The target is the DUF2384 domain-containing protein of Parvibium lacunae.

Target sequence: MRSSNLHQSMSDPIDMQEGTLMDAISILKNEYPGDEAWVNYLSVFADNLDAQDDKSQYLAVIPDKQLAAILAVKMGKNATIWFSSPCSALEKRTPKDVFENEPMGGRVLRTLLMRMPI

Starting minibinder sequence: MEEKYLRDKELFKAMLEDFKISKEEKEKEMKRFDELTLEIYLNEEDPYKGLWKQAKENLKELR

Co-folded model of the target and the binder:
């Protein structure tokens, strides 16, 4: 038996009709705060980024130096798994697909990361 | 403020779904989201600098 449960959560807020994160890719792309903000974001993690030992395994999957580095810092070995897995925050597209195939998809991923408190 | 908070909370929940962590740990992290961020969203015009510092502090705890 499968339950269909688009039932409301307590704070069902939503500017959308169904699927809490519909249009998430467009929203993240349009709310990208700019390259200067991205550089400032990375600088918060400068010590962690400088302490990285081996980046080659991440670059093999994540073809952007800055994304590979920050994802390795924040997720460790899960970074490559995450990059290759469907992501509900990205309308169930993989980060790899968004990065490679979405126009300005790098901005989408940068904005997503800059929104996380972890 | 409330729309950003709710949207970012859903993004965080979705990000946790990509990790192979226990249901118990997911629930703990969602509780921590509110504990760590709600005051930032309520008190800051631009909450994201506070969130970045918080994410750095959380990194020390998770590693």

All structures and binding outcomes described here are computed predictions, not measurements.

## Design 1: D18L/Q54I/K56W

The D18L/Q54I/K56W variant is predicted to bind far less strongly than the reference, the best design so far, which here is the starting binder. In the reference, binder Asp18 rests against target Cys87, and binder Gln54 grazes target Pro117. Binder Lys56 lies on target Val44 and Phe45, hydrogen-bonding to the Val44 backbone and to Asn48. A rigid tryptophan is unlikely to reproduce those bonds, but the variant has no reliable placement on the target, so its contacts cannot be read.

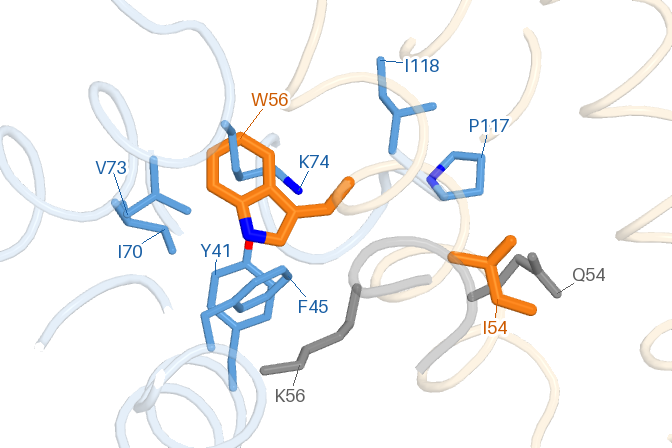
K56W and Q54I, laid onto the reference pose near target Phe45, Val73 and Pro117, with old side chains gray, new ones orange and target residues blue. These views use one predicted model apiece and draw its polar contacts as dashes; the discussion ignores those that don't recur across predictions.

## Design 2: D8E/Y48E/R63E

In the D8E/Y48E/R63E variant, predicted recognition of the target is much poorer than in the reference. Two swaps surround target Arg115, which forms a salt bridge with binder Asp8 and both touches and hydrogen-bonds to binder Tyr48. Binder Arg63 has no steady partner. Glutamates might seem good company for an arginine, yet no dependable complex emerges, perhaps because charge cannot replace the tyrosine's broad ring.

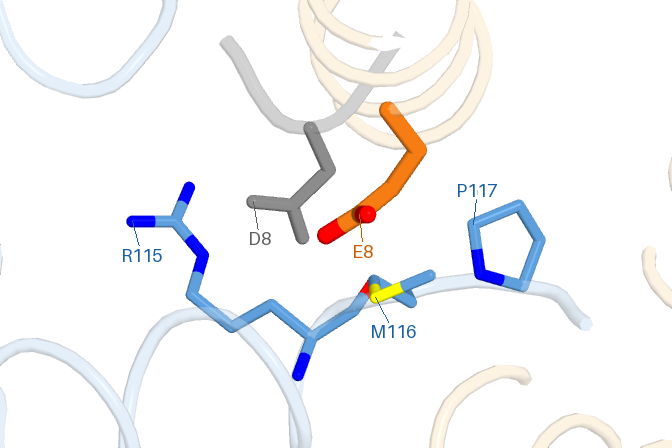
D8E beside target Arg115, Met116 and Pro117.

## Design 3: D18L/N58A

Against the target, D18L/N58A makes for a worse predicted binder. Leucine removes the charge from binder position 18, beside target Cys87, while alanine removes the amide of binder Asn58, which hydrogen-bonds to the target Pro117 backbone. The variant's position is uncertain, but both sites face target loops, whose exposed backbone may favor polar partners.

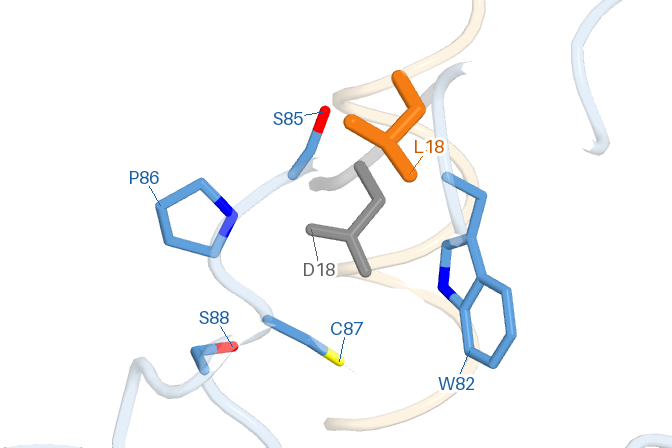
D18L near target Trp82, Cys87 and Ser88.

## Design 4: L6S/W52M/A55W

L6S/W52M/A55W is of interest because it impairs predicted binding. Binder Leu6 makes no lasting contact. Binder Trp52 covers target Ala37, Asn40, Tyr41, Val44 and Met114, and bonds to the Met114 backbone, while binder Ala55 sits against target Pro117 and Ile118. The swaps in effect move a large ring one turn along the third helix. The resulting pose is unresolved; crowding where only a methyl group stood is one possible cause.

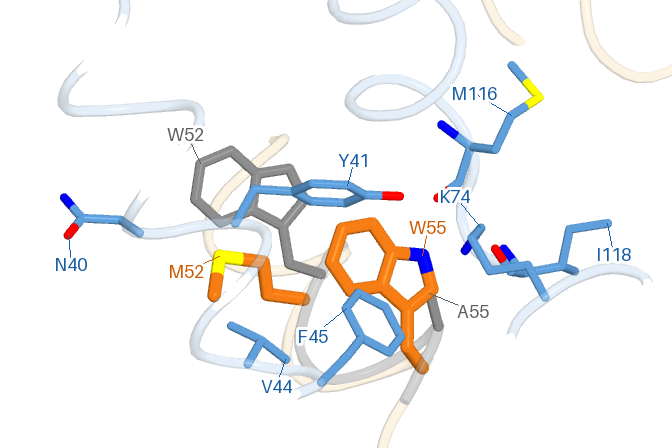
A55W and W52M, laid onto the reference pose near target Tyr41, Val44 and Ile118.

## Design 5: A14G/F19M/P47Y

The A14G/F19M/P47Y variant looks like a worse binder than the reference in the prediction. Of these binder residues, only Ala14 steadily touches the target, at Leu21, Ser88 and Ala89. Glycine gives up that contact surface and tends to loosen a helix. With no trustworthy pose, however, effects of the other two swaps on the binder's fold cannot be excluded.

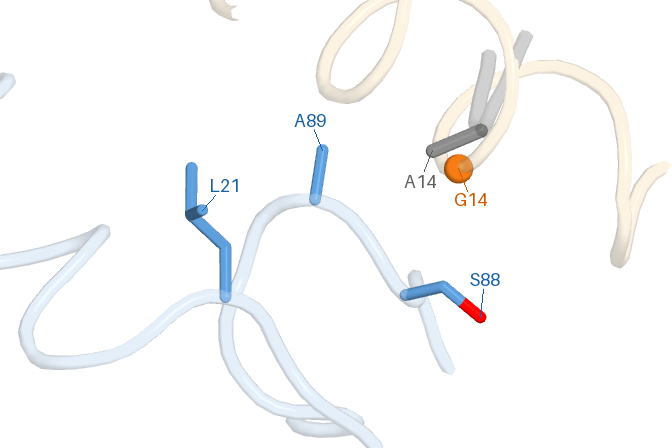
A14G beside target Leu21, Ser88 and Ala89.

## Design 6: E10P/A55V

Following E10P/A55V, the binder is predicted to bind far more weakly. Binder Glu10 lies against target Leu21 from within the first helix, where proline would break the backbone hydrogen bonding. Valine adds a branched side chain at binder position 55, close to target Pro117 and Ile118. Either could account for the lack of a settled complex.

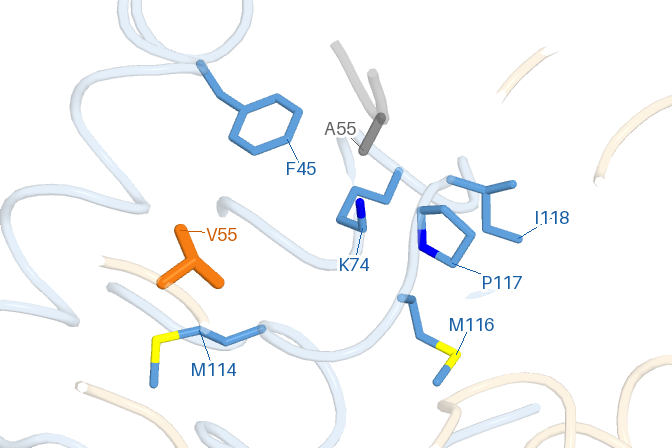
A55V, laid onto the reference pose near target Met116, Pro117 and Ile118.

## Design 7: E10D/A55K/N58A

The E10D/A55K/N58A variant is expected to bind less strongly than the reference. Aspartate shortens the binder side chain facing target Leu21. Lysine brings length and charge against the nonpolar target Pro117 and Ile118, and alanine forfeits the bond from binder Asn58 to the Pro117 backbone. No clear pose results, though enlarging binder Ala55 again accompanies a loss.

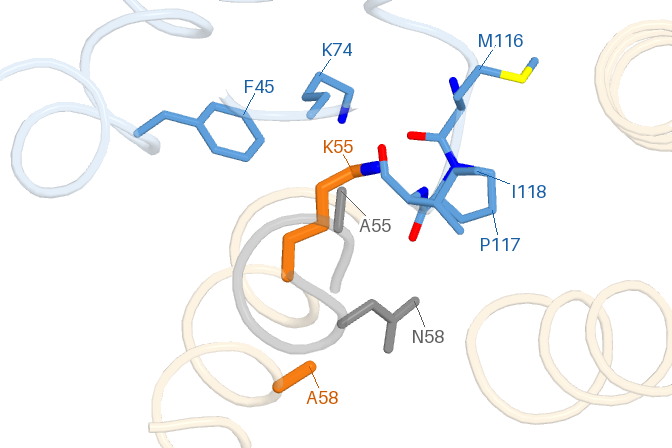
A55K and N58A, laid onto the reference pose near target Lys74, Pro117 and Ile118.

## Design 8: D18Q/W52M/Q54I

In the D18Q/W52M/Q54I variant, modelled recognition is poorer than in the reference. Glutamine neutralizes binder Asp18 next to target Cys87, methionine replaces the binder's ring over target Tyr41 and Val44, and isoleucine replaces a glutamine that just reaches target Pro117. The variant cannot be placed with confidence, and the old contacts do not single out a cause.

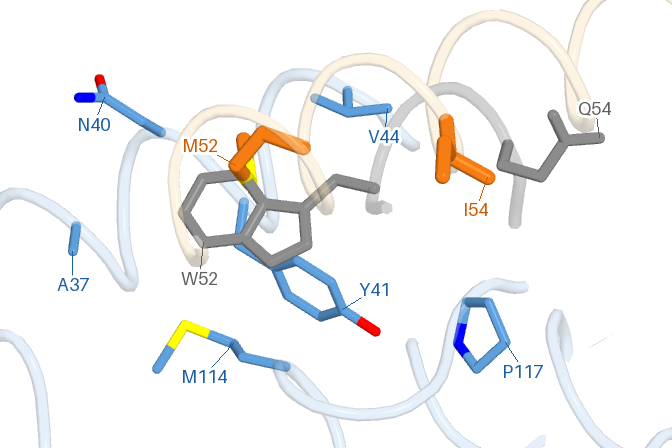
W52M and Q54I near target Tyr41, Val44, Met114 and Pro117.

## Design 9: F12H/A14S/L59A

F12H/A14S/L59A makes for an essentially unchanged predicted binder, and the reference stays. Binder Phe12 touches target Met116, Pro117 and Ile118, whereas histidine keeps only Ile118. Binder Ser14 retains only target Ala89, and binder Ala59 leaves target Phe45 and scarcely reaches Val73.

Binder Tyr48 and Lys56 also lose hydrogen bonds. Meanwhile, binder Phe33 and Leu36 gain contact with target Ile118, and binder Leu51 with target Pro117. This repacking around the target's C-terminus may offset the losses.

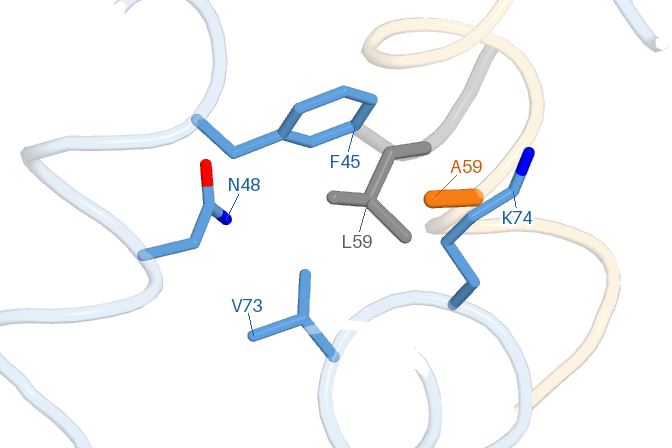
L59A near target Phe45 and Val73.

## Design 10: R7D/M15L/A55V

R7D/M15L/A55V merits a look because it severely impairs predicted binding. Binder Arg7 touches target Ile27 and pairs with Glu31, so aspartate could turn attraction into repulsion, despite removing a like charge near target Arg115. Leucine alters the shape of binder Met15, which meets target Trp82, Leu112 and Met116, and valine again enlarges binder Ala55. No reliable pose is available to separate these effects.

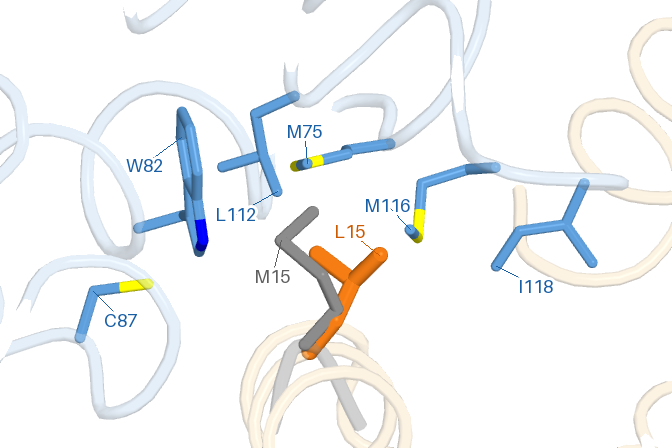
M15L, laid onto the reference pose near target Trp82, Leu112 and Met116.

## Design 11: R7N/Y48H/L59M

By prediction, the R7N/Y48H/L59M variant looks like a worse binder than the reference. Asparagine lacks the reach and charge that binder Arg7 offers target Ile27 and Glu31. Histidine presents a smaller ring to target Arg115 than binder Tyr48 does, while methionine keeps binder position 59 nonpolar beside target Phe45 and Val73. The pose is doubtful, but positions 7 and 48 have now each featured in two losses.

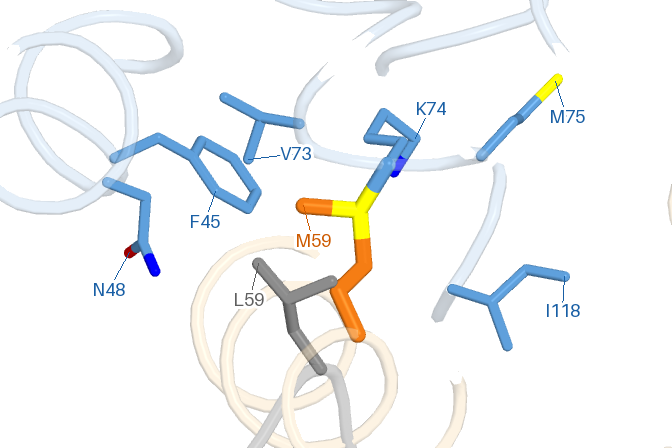
L59M near target Phe45, Val73 and Ile118.

## Design 12: L51K/K53R/A55V

Following L51K/K53R/A55V, computed binding is weaker. Binder Leu51 only brushes target Arg115 and Pro117, and binder Lys53 only brushes target Val44. Lysine at position 51 would put a positive charge near the target's arginine. Although the complex is again ill-defined, the repeated losses with larger residues at binder position 55 suggest that room there is limited.

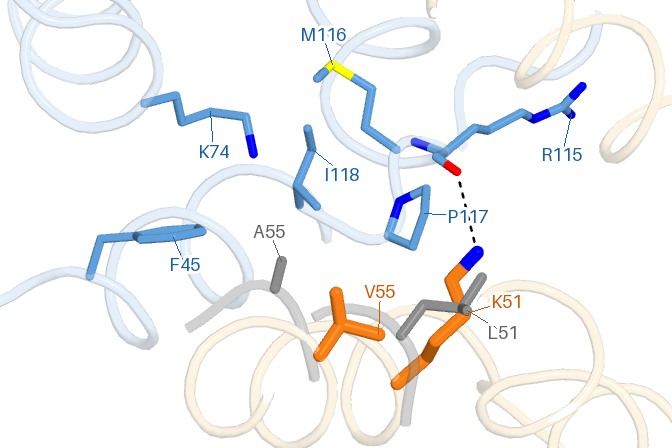
A55V and L51K, laid onto the reference pose near target Arg115, Pro117 and Ile118.

## Design 13: A14L/W52A/N58Q

The A14L/W52A/N58Q variant is predicted to bind more strongly and becomes the reference, carrying all three swaps forward. Binder Leu14 lies on target Ser88 and Ala89. Binder Ala52 gives up the tryptophan's broad footprint and backbone bond, merely skimming target Asn40, Tyr41 and Val44. The longer binder Gln58 moves its hydrogen bond from the target Pro117 backbone to that of Ile118, and also rests against that residue.

The pose shifts. Binder Arg32 gains a bond to the target Ile118 backbone and binder Phe19 meets target Trp82, while binder Lys56 loses target Phe45 and its bond to Val44. Removing the bulky ring may allow this reseating, though no swap is tested alone. In this combination, even an extensively contacting tryptophan is dispensable.

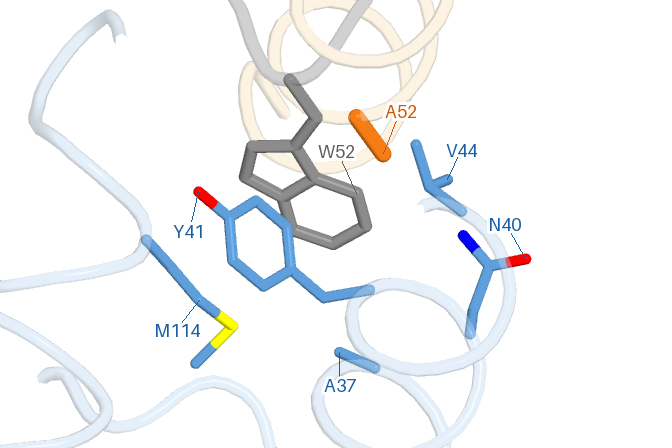
W52A beside target Asn40, Tyr41, Val44 and Met114.

## Design 14: M15R/F19L/R63K

In the M15R/F19L/R63K variant, predicted recognition is poorer than in the new reference. Binder Met15 reaches target Trp82, Ala89, Leu112 and Met116, but arginine keeps only Met116, probably because this nonpolar patch suits a charge badly. Binder Leu19 loses the phenylalanine's contacts with target Met75, Asn78 and Trp82. Binder Lys63 retains neither the arginine's salt bridge to target Asp47 nor its bond to Asn48. The pose moves, and each swap may contribute.

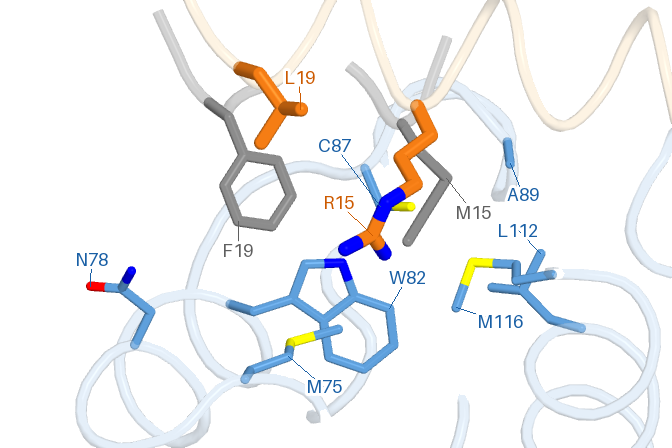
M15R and F19L near target Met75, Trp82, Leu112 and Met116.

## Design 15: D8S/M15I

D8S/M15I makes for a far better predicted binder, and both swaps enter the reference. Binder Ser8 replaces the salt bridge to target Arg115 with a neutral hydrogen bond. Binder Ile15 leaves target Trp82, keeps Ala89, Leu112 and Met116, and adds target Leu6. Nearby, binder Lys4 now touches target Arg115, and binder Leu11 touches target Leu112.

Two more compact side chains may let the first helix settle more snugly, although their shares of the gain are unknown. Leucine at position 15 was part of a large loss, so shape may matter as well as hydrophobicity.

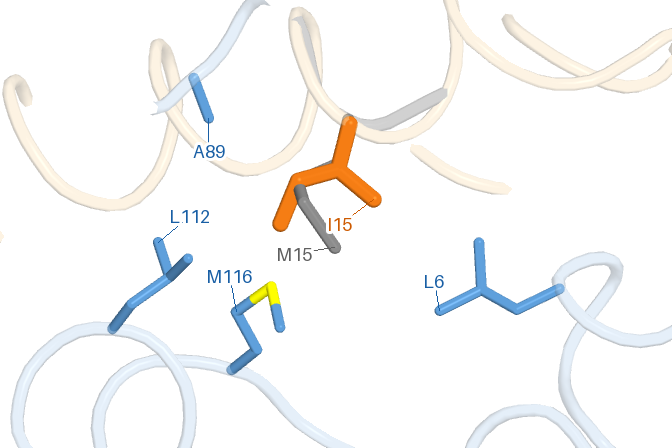
M15I near target Leu6, Ala89, Leu112 and Met116, with the old binder laid onto the new pose.

## Design 16: D18S/K49Q/Q58D

D18S/K49Q/Q58D is of interest because it greatly impairs predicted binding. In the reference, binder Asp18 hydrogen-bonds to both the side chain and backbone of target Ser88, touches target Met16, and makes a backbone-to-backbone bond with target Ser11. Serine may be too short to serve the Ser88 loop. Binder Lys49 hardly reaches target Asn40.

Binder Gln58 bonds to the backbone of target Ile118, the last residue of the chain. Aspartate cannot donate a hydrogen bond and could be repelled by the terminal carboxylate. These remain inferences, as the variant finds no convincing pose.

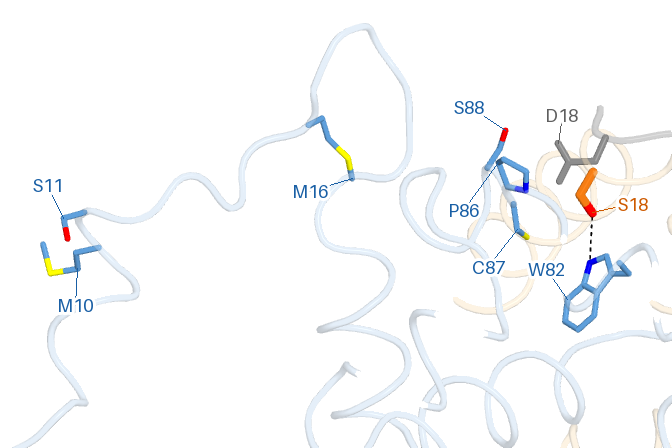
D18S near target Ser11, Met16 and Ser88.

## Design 17: K4M/E45P/Q54M

The K4M/E45P/Q54M variant looks like a better predicted binder and becomes the reference with all three swaps. Binder Met4 stays against target Arg115, losing a backbone hydrogen bond but shedding a like charge. Binder Met54 reaches target Pro117, where the reference's glutamine has no steady contact. Binder Pro45, like the glutamate before it, has no steady target partner, but may stiffen its loop.

Binder Thr37 and Ala55 lose contact with target Pro117 and Ile118, respectively. Isoleucine at position 54 appeared only in losing designs, so methionine's flexible reach may be what suits this site.

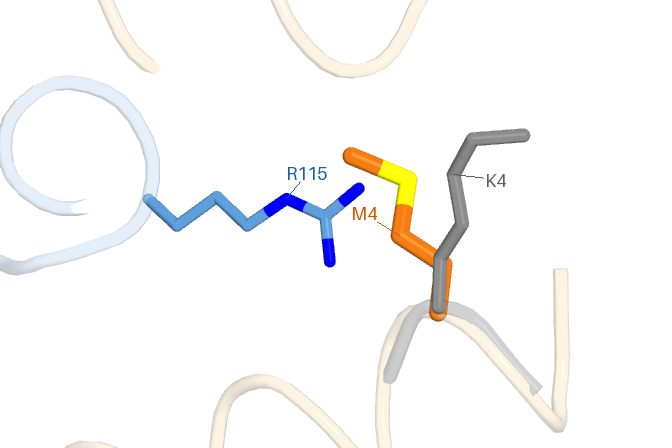
K4M beside target Arg115.

## Design 18: E10Y/D18Q

Following E10Y/D18Q, predicted binding is about as strong as before, and neither swap is kept. Binder Tyr10 touches target Leu21, which the glutamate no longer does, but binder Leu14 loses that same partner. Binder Gln18 trades the aspartate's bonds to target Ser88 for bonds to target Trp82 and the backbones of Pro86 and Ser11, and touches Cys87. Binder Phe19 loses target Trp82. Contacts seem to be exchanged with little net benefit.

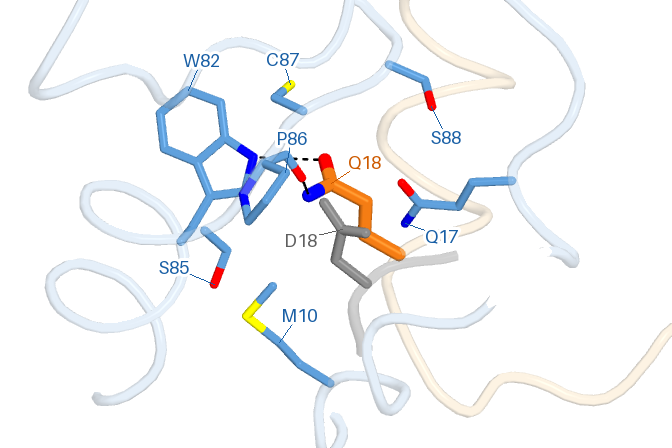
D18Q near target Trp82, Pro86, Cys87 and Ser88.

## What the target wants

The best design overall is design 17, predicted to bind far better than the start. It carries K4M/D8S/A14L/M15I/E45P/W52A/Q54M/N58Q.

Final sequence: MEEMYLRSKELFKLILEDFKISKEEKEKEMKRFDELTLEIYLNEPDPYKGLAKMAKEQLKELR

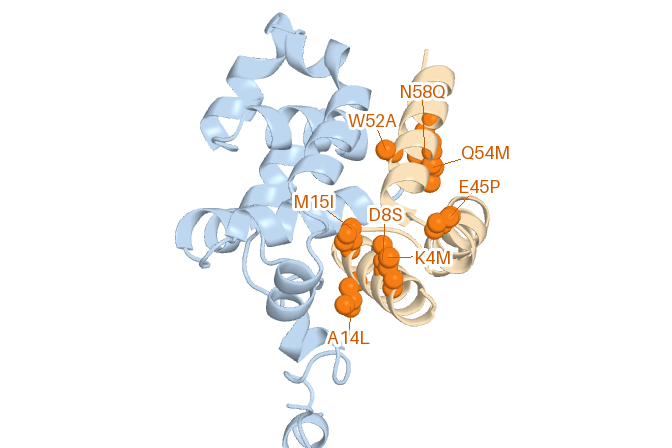
The final complex, with the target pale blue, the binder pale orange and side chains that differ from the start as orange spheres.

The predictions favor a nonpolar face on the binder's first helix. Binder Leu11, Leu14 and Ile15 together cover target Leu21, Leu28, Ala89, Leu112 and Met116. Just beyond them, binder Phe19 meets target Trp82, and position 18 suits a hydrogen-bonding residue, aspartate or perhaps glutamine, facing the target's Pro86 to Ser88 loop.

The target's C-terminal residues are the other focus. Target Arg115 is best served by neutral neighbors, binder Met4, Ser8 and Tyr48, with no need for a salt bridge. Target Pro117 is surrounded by the nonpolar binder Phe12, Phe33, Leu36 and Met54, while the target Ile118 backbone takes hydrogen bonds from binder Arg32 and Gln58. Along the third helix, the favored arrangement has alanines at positions 52 and 55, with binder Lys56 and Leu59 against target Val44.

The predictions argue against enlarging binder Ala55, replacing Arg7 or Tyr48, putting proline or glycine within the first helix, or placing a positive charge at position 15 or a negative one at 58. Because every design combines swaps, these preferences describe trends, and the effect of any single swap remains uncertain.